Student: The target is a KH domain-containing protein from an unclassified Bdellovibrio.

Target sequence: MSSRVHLPGTEISNTFISSHSQEDIRKDIGSLLKTILQRIVRNPNDVMVTYLIGDRTTVYSVAVHLDDYGYLLGRKGATINSLRSIARAMLARHEIRAVVDAPHTPFNGNQDDSY

Starting minibinder: SLTARQLFQILIALAKFLGRGKELPRIIRELRKMSEEEQREFLARRIEEIMSENPGYRIVVFAN

Predicted starting complex, target first:
């Protein structure tokens, strides 16, 4: 049980690979994903990238304007799958598993009679 | 600062990462009863609670 808890400062540094720390690489990917999406969508100011640092995994969660999820996904998910491939390639030599996801649930002021 | 919608998207990501997506429909119903200010405060508090329960995890946000 206790072996699953990781202290915040215990991430392994791969800094000798390019003088960058693992944290620098994570930030580069987050910024890159945001930049790419801002060039793809119609509402660039609503693009948000969040990443969560877990054990050996970094999860990039992407959000866009409600009208732009089609651009984010692309036909048959081809666009978001390309972003996944890029993130995985960038992290391959840093021994970090990269996940890119776009969780989406409607949230607005409309009434829901399930109450 | 982040909007209620941006905070909600962060919460969705956390819930999915932690396997707690089943809690989201109930949270959504509660949010519909709140003003935007109340929603922001509720969501920020819920995110902080989750992060305090998972001290080995860290969140970084890129937004405008």
């Amino acid at each position: 049980m206790s072996s699953r808890v990781h202290l915040p400062g215990t991430e392994i540094s791969n800094t000798f690979i390019s003088s960058h720390s693992q944290e620098d690489i994570r930030k580069d990917i987050g910024s890159l994903l945001k930049t790419i999406l801002q060039r793809i969508v119609r509402n660039p100011n609503d693009v948000m990238v969040t990443y969560l640092i877990g054990d050996r995994t970094t999860v990039y969660s992407v959000a866009v304007h409600l009208d732009d999820y089609g651009y984010l996904l692309g036909r048959k998910g081809a666009t978001i799958n390309s972003l996944r491939s890029i993130a995985r390639a960038m992290l391959a030599r840093h021994e970090i598993r990269a996940v890119v996801d776009a969780p989406h649930t409607p949230f607005n002021g409309n009434q829901d009679d399930s109450y | 600062s982040l909007t209620a919608r941006q905070l909600f998207q962060i919460l969705i990501a956390l819930a999915k990462f932690l396997g707690r997506g089943k809690e989201l429909p109930r949270i959504i119903r509660e949010l519909r009863k709140m003003s935007e200010e109340e929603q922001r405060e509720f969501l920020a508090r819920r995110i902080e609670e989750i992060m305090s329960e998972n001290p080995g995890y860290r969140i970084v946000v890129f937004a405008n």

All structures and effects on binding here are computational predictions, not measurements.

The first candidate is S35N, at a binder loop serine with no lasting contact with the target. How does it fare?

Tutor: It is predicted to be neutral. Asn35 forms no lasting contact either, so exchanging these small polar residues probably leaves the interface alone. The starting design remains the reference, the best design so far, on which each candidate is built.

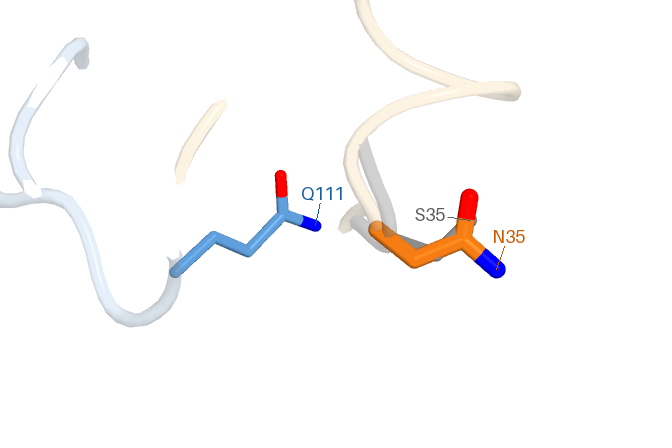
S35N near target Gln111, with the old side chain in gray, the new one in orange and the target in blue. In every panel, a dashed line is a polar contact in that particular model; the text counts only contacts that most of the models share.

Student: Binder Phe8, in the first helix, rests against target Phe107. What does F8Y do?

Tutor: It ranks about level with the reference and is not kept. Tyr8 retains the Phe107 contact and adds a hydrogen bond to the backbone of target Thr105. That bond may only repay the cost of taking the hydroxyl out of water.

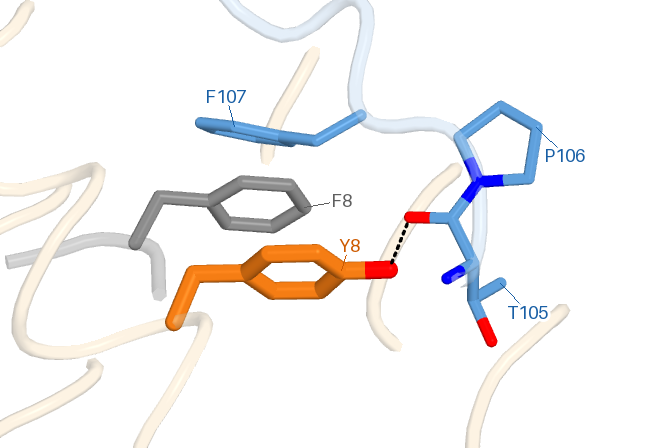
F8Y with target Thr105, Pro106 and Phe107.

Student: In the binder's strand, Phe62 touches target Lys27, Gly30, Ser31, Val49 and Tyr51, and its backbone hydrogen-bonds to that of Val49. What about F62L?

Tutor: This candidate ranks far higher and becomes the reference. Leu62 keeps the backbone bond and the contacts with Gly30, Val49 and Tyr51, but lets go of Lys27 and Ser31 as the binder repositions. A smaller hydrophobic side chain probably fits more comfortably where the target's helix meets its strand, even though it touches less.

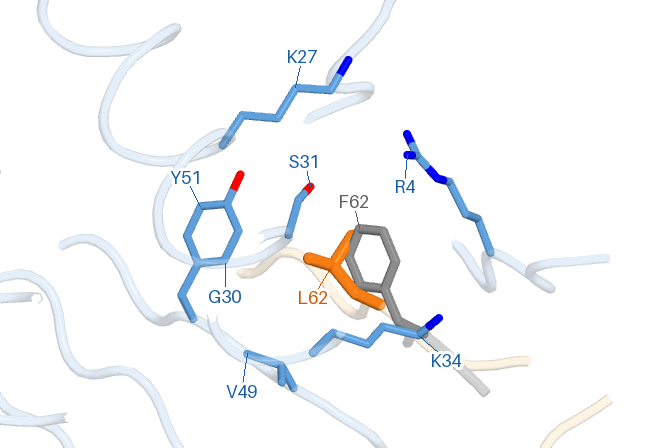
F62L with target Lys27, Gly30, Ser31, Val49 and Tyr51.

Student: M34W changes a binder loop methionine that has no consistent partner on the target. What happens?

Tutor: The ranking hardly moves, so Met34 stays. Trp34 finds no partner either. Binder Arg32 gains a hydrogen bond to the backbone of target Gln111, without evident benefit.

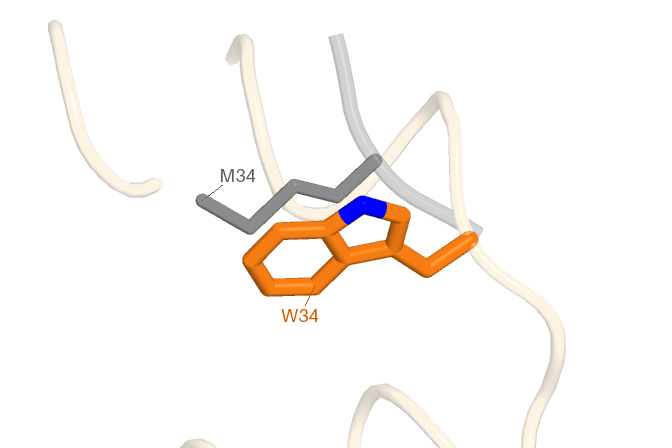
M34W, with no target residue near enough to be drawn.

Student: Binder Arg58, in the strand, forms a salt bridge with target Glu23, touches Glu11 and Ile53, and pairs with the Ile53 backbone. How does R58Q compare?

Tutor: The substitution is predicted to be neutral and is left behind. Gln58 loses the salt bridge and the Glu11 contact but keeps both interactions with Ile53. This suggests that the charge pair contributes little overall, as is common when water competes for the charges.

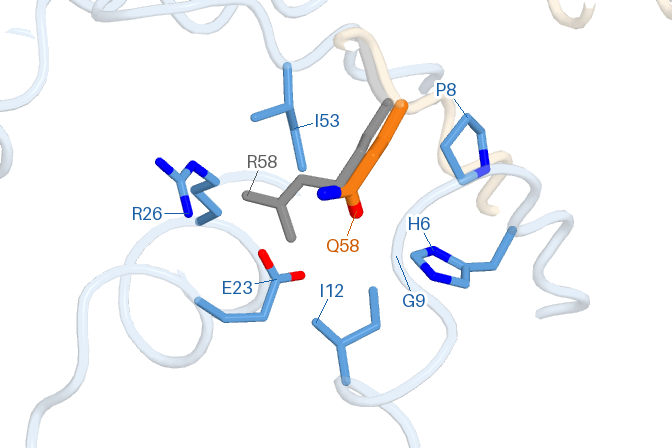
R58Q with target residues including Glu23, Arg26 and Ile53.

Student: Back at binder Ser35, which has no stable hold on the target, what does S35Q give?

Tutor: No appreciable change in rank, and the reference stands. The longer Gln35 still does not engage the target. The hydrogen bond from binder Asn64 to target Lys34 disappears, apparently at little cost.

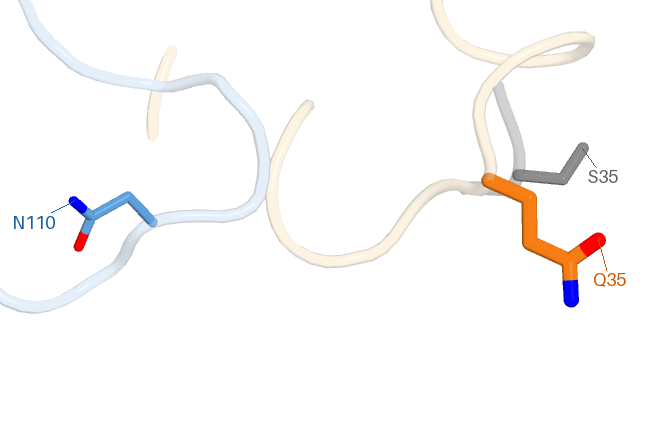
S35Q near target Asn110.

Student: Gln6, in the binder's first helix, lies against target Met48. What is the prediction for Q6F?

Tutor: It is predicted to weaken binding greatly and is discarded. Phe6 touches target Met48 and Ala63, and the binder moves. Its Leu2 now reaches Met48 and its Gln9 touches and hydrogen-bonds to target Pro103, but its Ile10 loses Met48. The ring may crowd this patch, forcing an arrangement that the new contacts cannot make up for.

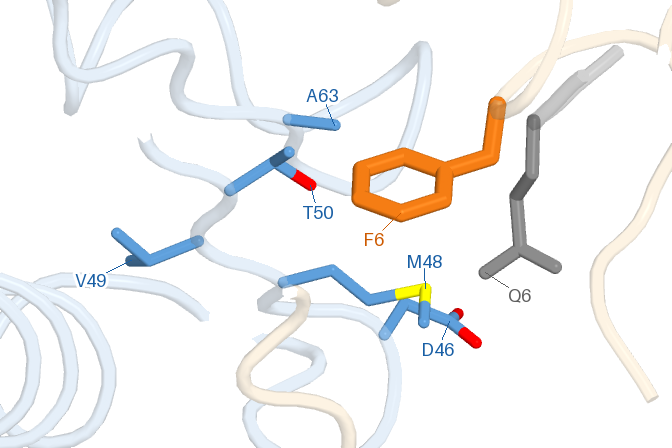
Q6F with target Asp46, Met48, Val49, Thr50 and Ala63.

Student: Further along that helix, binder Leu14 contacts target Leu52. And L14F?

Tutor: It ranks lower, so Leu14 stays. Phe14 spreads over target Thr50, Tyr51, Leu52, Val59 and Ser61, and the binder resettles with its Leu18, Met51 and Tyr57 against Leu52. However, binder Lys16 loses its salt bridge to target Asp101, while binder Gln9 and Ile59 leave target Ala63 and Thr50, respectively. Accommodating a ring from this position seems to compromise the fit elsewhere.

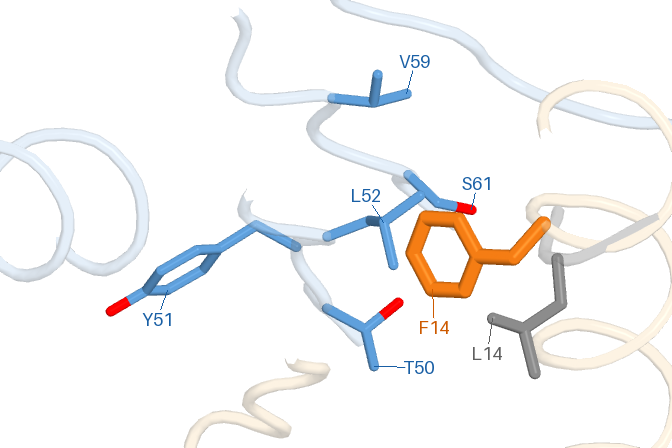
L14F with target Thr50, Tyr51, Leu52, Val59 and Ser61.

Student: The binder's C-terminal Asn64 hydrogen-bonds to target Lys34 and Asn45, and through its backbone to target Ser3. What follows from N64W?

Tutor: That is predicted to be strongly deleterious, and it is not kept. Trp64 has only a bond from its backbone to Lys34, the binder sits differently, and binder Ala63 comes away from target Met48. The large indole may be hard to house in these polar surroundings.

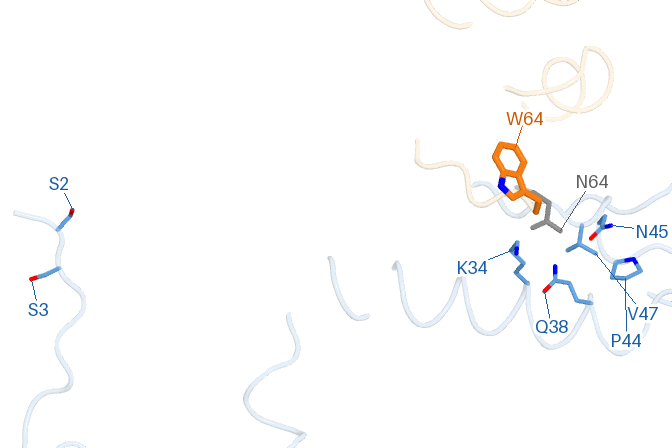
N64W with target residues including Ser3, Lys34, Gln38 and Asn45.

Student: Q6I returns to binder Gln6 and its contact with target Met48. How does isoleucine do?

Tutor: It ranks far lower, and Gln6 is retained. Ile6 still touches Met48, but the binder is displaced: its Arg5, Ile10 and Ile59 lose target Leu66, Met48 and Thr50, respectively. New contacts from binder Phe17, Pro25 and Gln39 to target Thr57, Tyr115 and Phe107 do not compensate. Both hydrophobic replacements separate Ile10 from Met48, so glutamine's slender shape or polar tip may help seat the helix.

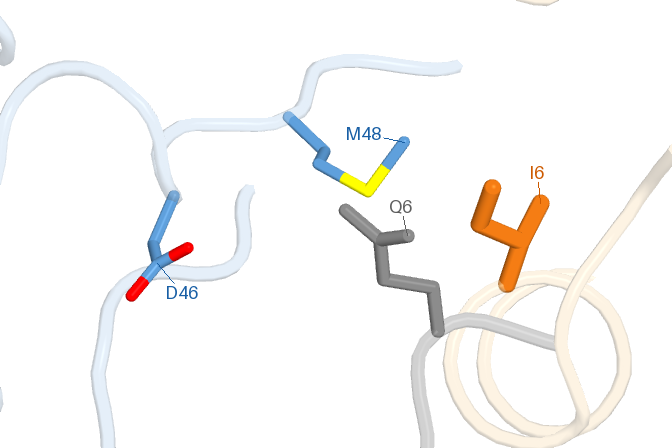
Q6I with target Asp46 and Met48.

Student: Binder Phe17, also in the first helix, sits against target Leu52 and Val59. What does F17M do?

Tutor: Binding is predicted to weaken sharply, so the reference is unchanged. Met17 touches the same residues. Elsewhere, binder Gln39 gains target Phe107, while binder Ile10 loses target Met48 and binder Asn64 loses its bond to target Lys34. The local contacts do not explain the drop, though a rigid ring may cover this hydrophobic surface better than a flexible chain.

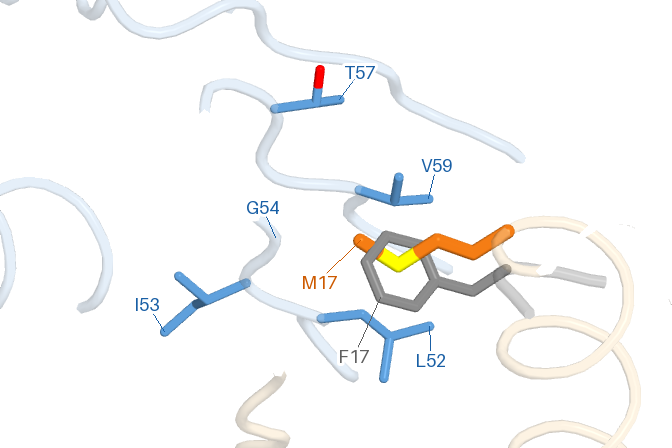
F17M with target Leu52, Ile53, Gly54, Thr57 and Val59.

Student: N64S again replaces the binder asparagine that bonds to target Ser3, Lys34 and Asn45. Where does it rank?

Tutor: Roughly alongside the reference, which keeps Asn64. Ser64 only grazes target Lys34, Gln38, Asn45 and Val47. The asparagine's hydrogen bonds therefore look dispensable, and tryptophan's bulk becomes the likelier explanation for the N64W result.

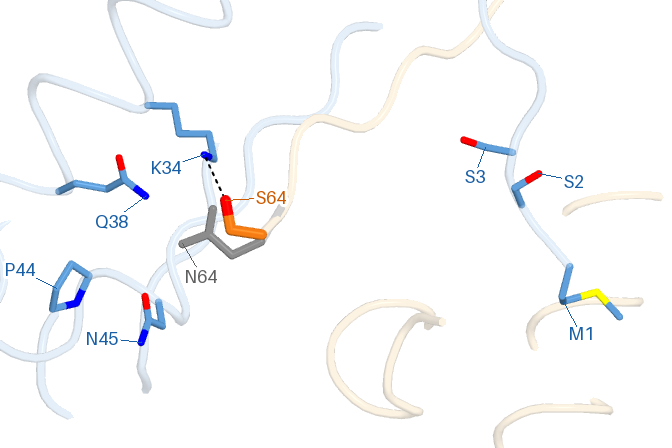
N64S with target residues including Ser3, Lys34, Gln38 and Asn45.

Student: Ala13, in the binder's first helix, makes only glancing contact with target Leu52, Ser61 and Pro103. What about A13F?

Tutor: It is predicted to strengthen binding, and it joins F62L in the new reference. Phe13 lies against target Thr50, Leu52, Val59, Ser61 and Pro103. The binder adjusts, bringing its Leu18, Met51 and Tyr57 onto Leu52 as its Ile59 leaves that residue. The ring probably fills space over the target's sheet that alanine leaves empty. L14F reaches much of the same surface yet ranks lower, so the position from which a ring arrives seems to matter.

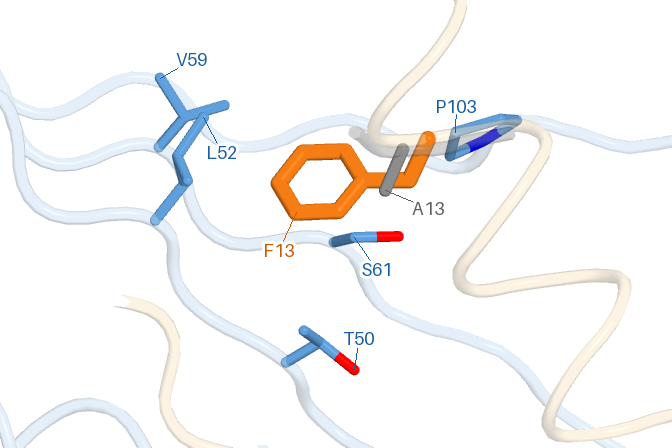
A13F with target Thr50, Leu52, Val59, Ser61 and Pro103.

Student: In this reference, binder Arg58 retains its salt bridge to target Glu23 and its interactions with Ile53, and lies near the like charge of target Arg26. What does the charge reversal R58E do?

Tutor: It is predicted to be neutral and is not adopted. Glu58 loses the salt bridge but keeps the Ile53 contact and backbone bond. With positive, uncharged and negative residues all ranking similarly, backbone pairing probably matters more here than charge.

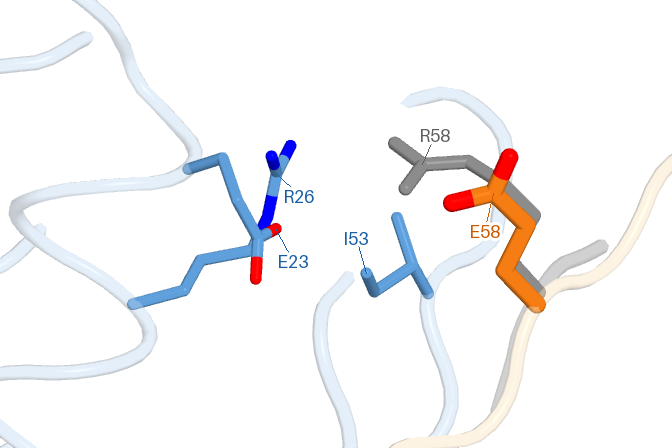
R58E with target Glu23, Arg26 and Ile53.

Student: Its neighbor in the strand, binder Ile59, touches target Thr50. How does I59L fare?

Tutor: The rank is essentially unchanged, so Ile59 remains. Leu59 also touches Thr50, and binder Gln9 loses target Ala63. Either of these similarly sized hydrophobic side chains appears to serve.

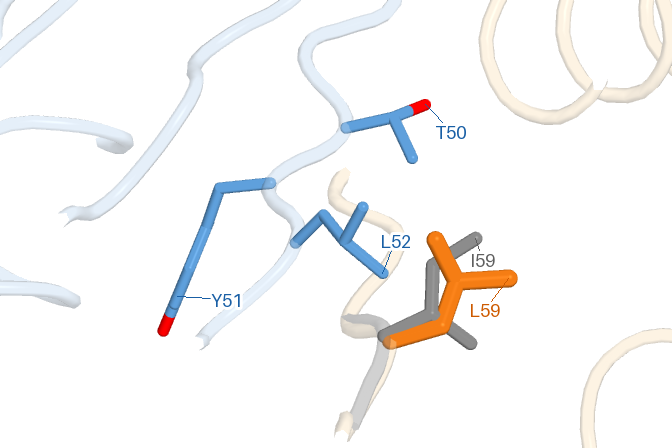
I59L with target Thr50, Tyr51 and Leu52.

Student: Binder Phe8 now rests against target Thr105 and Phe107. What happens with F8L?

Tutor: This candidate is about even with the reference and does not replace it. Leu8 has no persistent contact, and binder Gln9 and Leu31 lose target Ala63 and Phe107, respectively. Together with F8Y, this suggests that position 8 gains little from touching the target's loop.

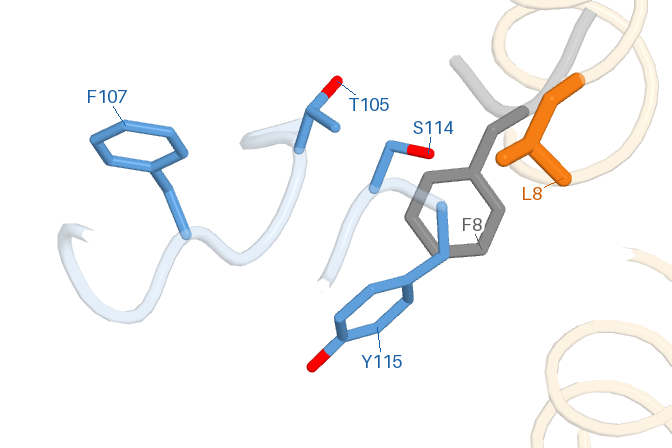
F8L with target Thr105, Phe107, Ser114 and Tyr115.

Student: Val60, in the binder's strand, leans on target Tyr51 and pairs with its backbone. And V60E?

Tutor: The prediction is neutral, and Val60 stays. Glu60 preserves both interactions. Its methylene groups can plausibly lie along the tyrosine while its charge stays in water.

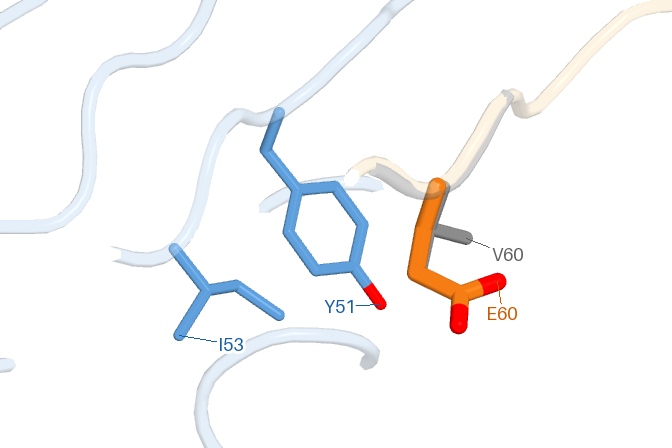
V60E with target Tyr51 and Ile53.

Student: Binder Ile12, in the first helix, contacts target Pro103 and Thr105. What does I12T give?

Tutor: It ranks neither clearly higher nor lower and is not carried forward. The smaller, polar Thr12 no longer holds those contacts, and binder Gln9 loses target Ala63. Again, contact along this target loop seems to add little.

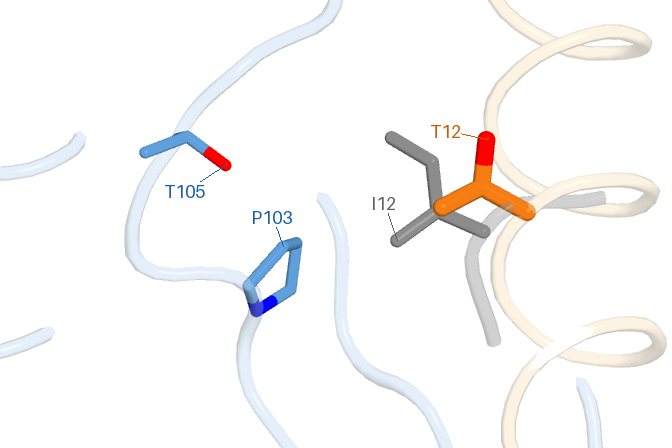
I12T with target Pro103 and Thr105.

Student: Tyr57, in the loop before the binder's strand, touches target Leu52 and Gly54. How does Y57W compare?

Tutor: It is predicted to leave binding much as it is, so the reference holds. Trp57 keeps those contacts and adds target Ile53, while binder Ile59 regains target Leu52. Tyrosine may already provide whatever a ring can offer here.

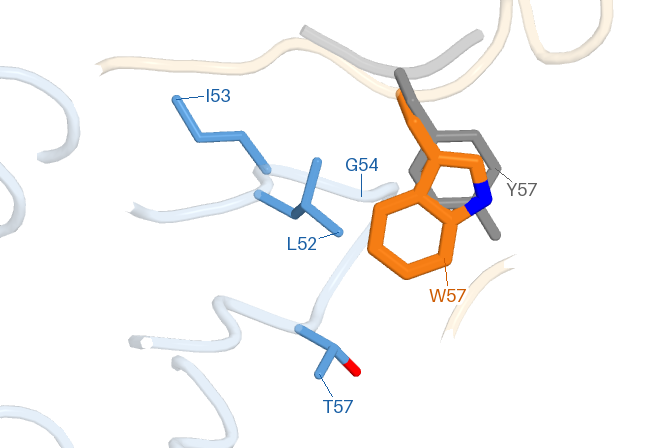
Y57W with target Leu52, Ile53, Gly54 and Thr57.

Student: Which design is the best overall?

Tutor: The one carrying F62L and A13F. It ranks far higher than the starting design, and its interface is predicted with confidence.

Final sequence: SLTARQLFQILIFLAKFLGRGKELPRIIRELRKMSEEEQREFLARRIEEIMSENPGYRIVVLAN

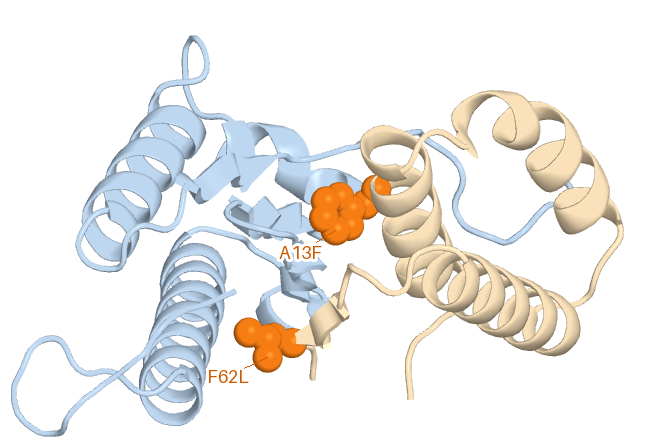
The final complex, with the target in pale blue, the binder in pale orange and the side chains that differ from the start as orange spheres.

Student: What does this target want from a binder, then?

Tutor: The predictions favor a strand that pairs with the edge of the target's sheet and a helix that covers its face. In the strand, binder positions 58, 60 and 62 make backbone hydrogen bonds to target Ile53, Tyr51 and Val49. Positions 58 and 60 tolerate changes of charge, whereas position 62 strongly favors leucine over phenylalanine beside target Gly30.

In the binder's helix, the predictions favor phenylalanine at 13, over target Thr50, Leu52 and Val59, with leucine at 14 and phenylalanine at 17. Near target Met48 they favor binder Gln6, with Ile10 in contact alongside it. Ile10 loses that contact in several of the lowest-ranking candidates, although no substitution tests it directly.

They argue against phenylalanine or isoleucine at binder position 6, phenylalanine at 14, methionine at 17 and tryptophan at 64, where a small polar residue suffices. The substitutions tried at 8, 12, 34, 35, 57 and 59 make little difference. Extra contacts alone are a poor guide: the predictions favor adding bulk where there appears to be room, and trimming it where the fit appears tight.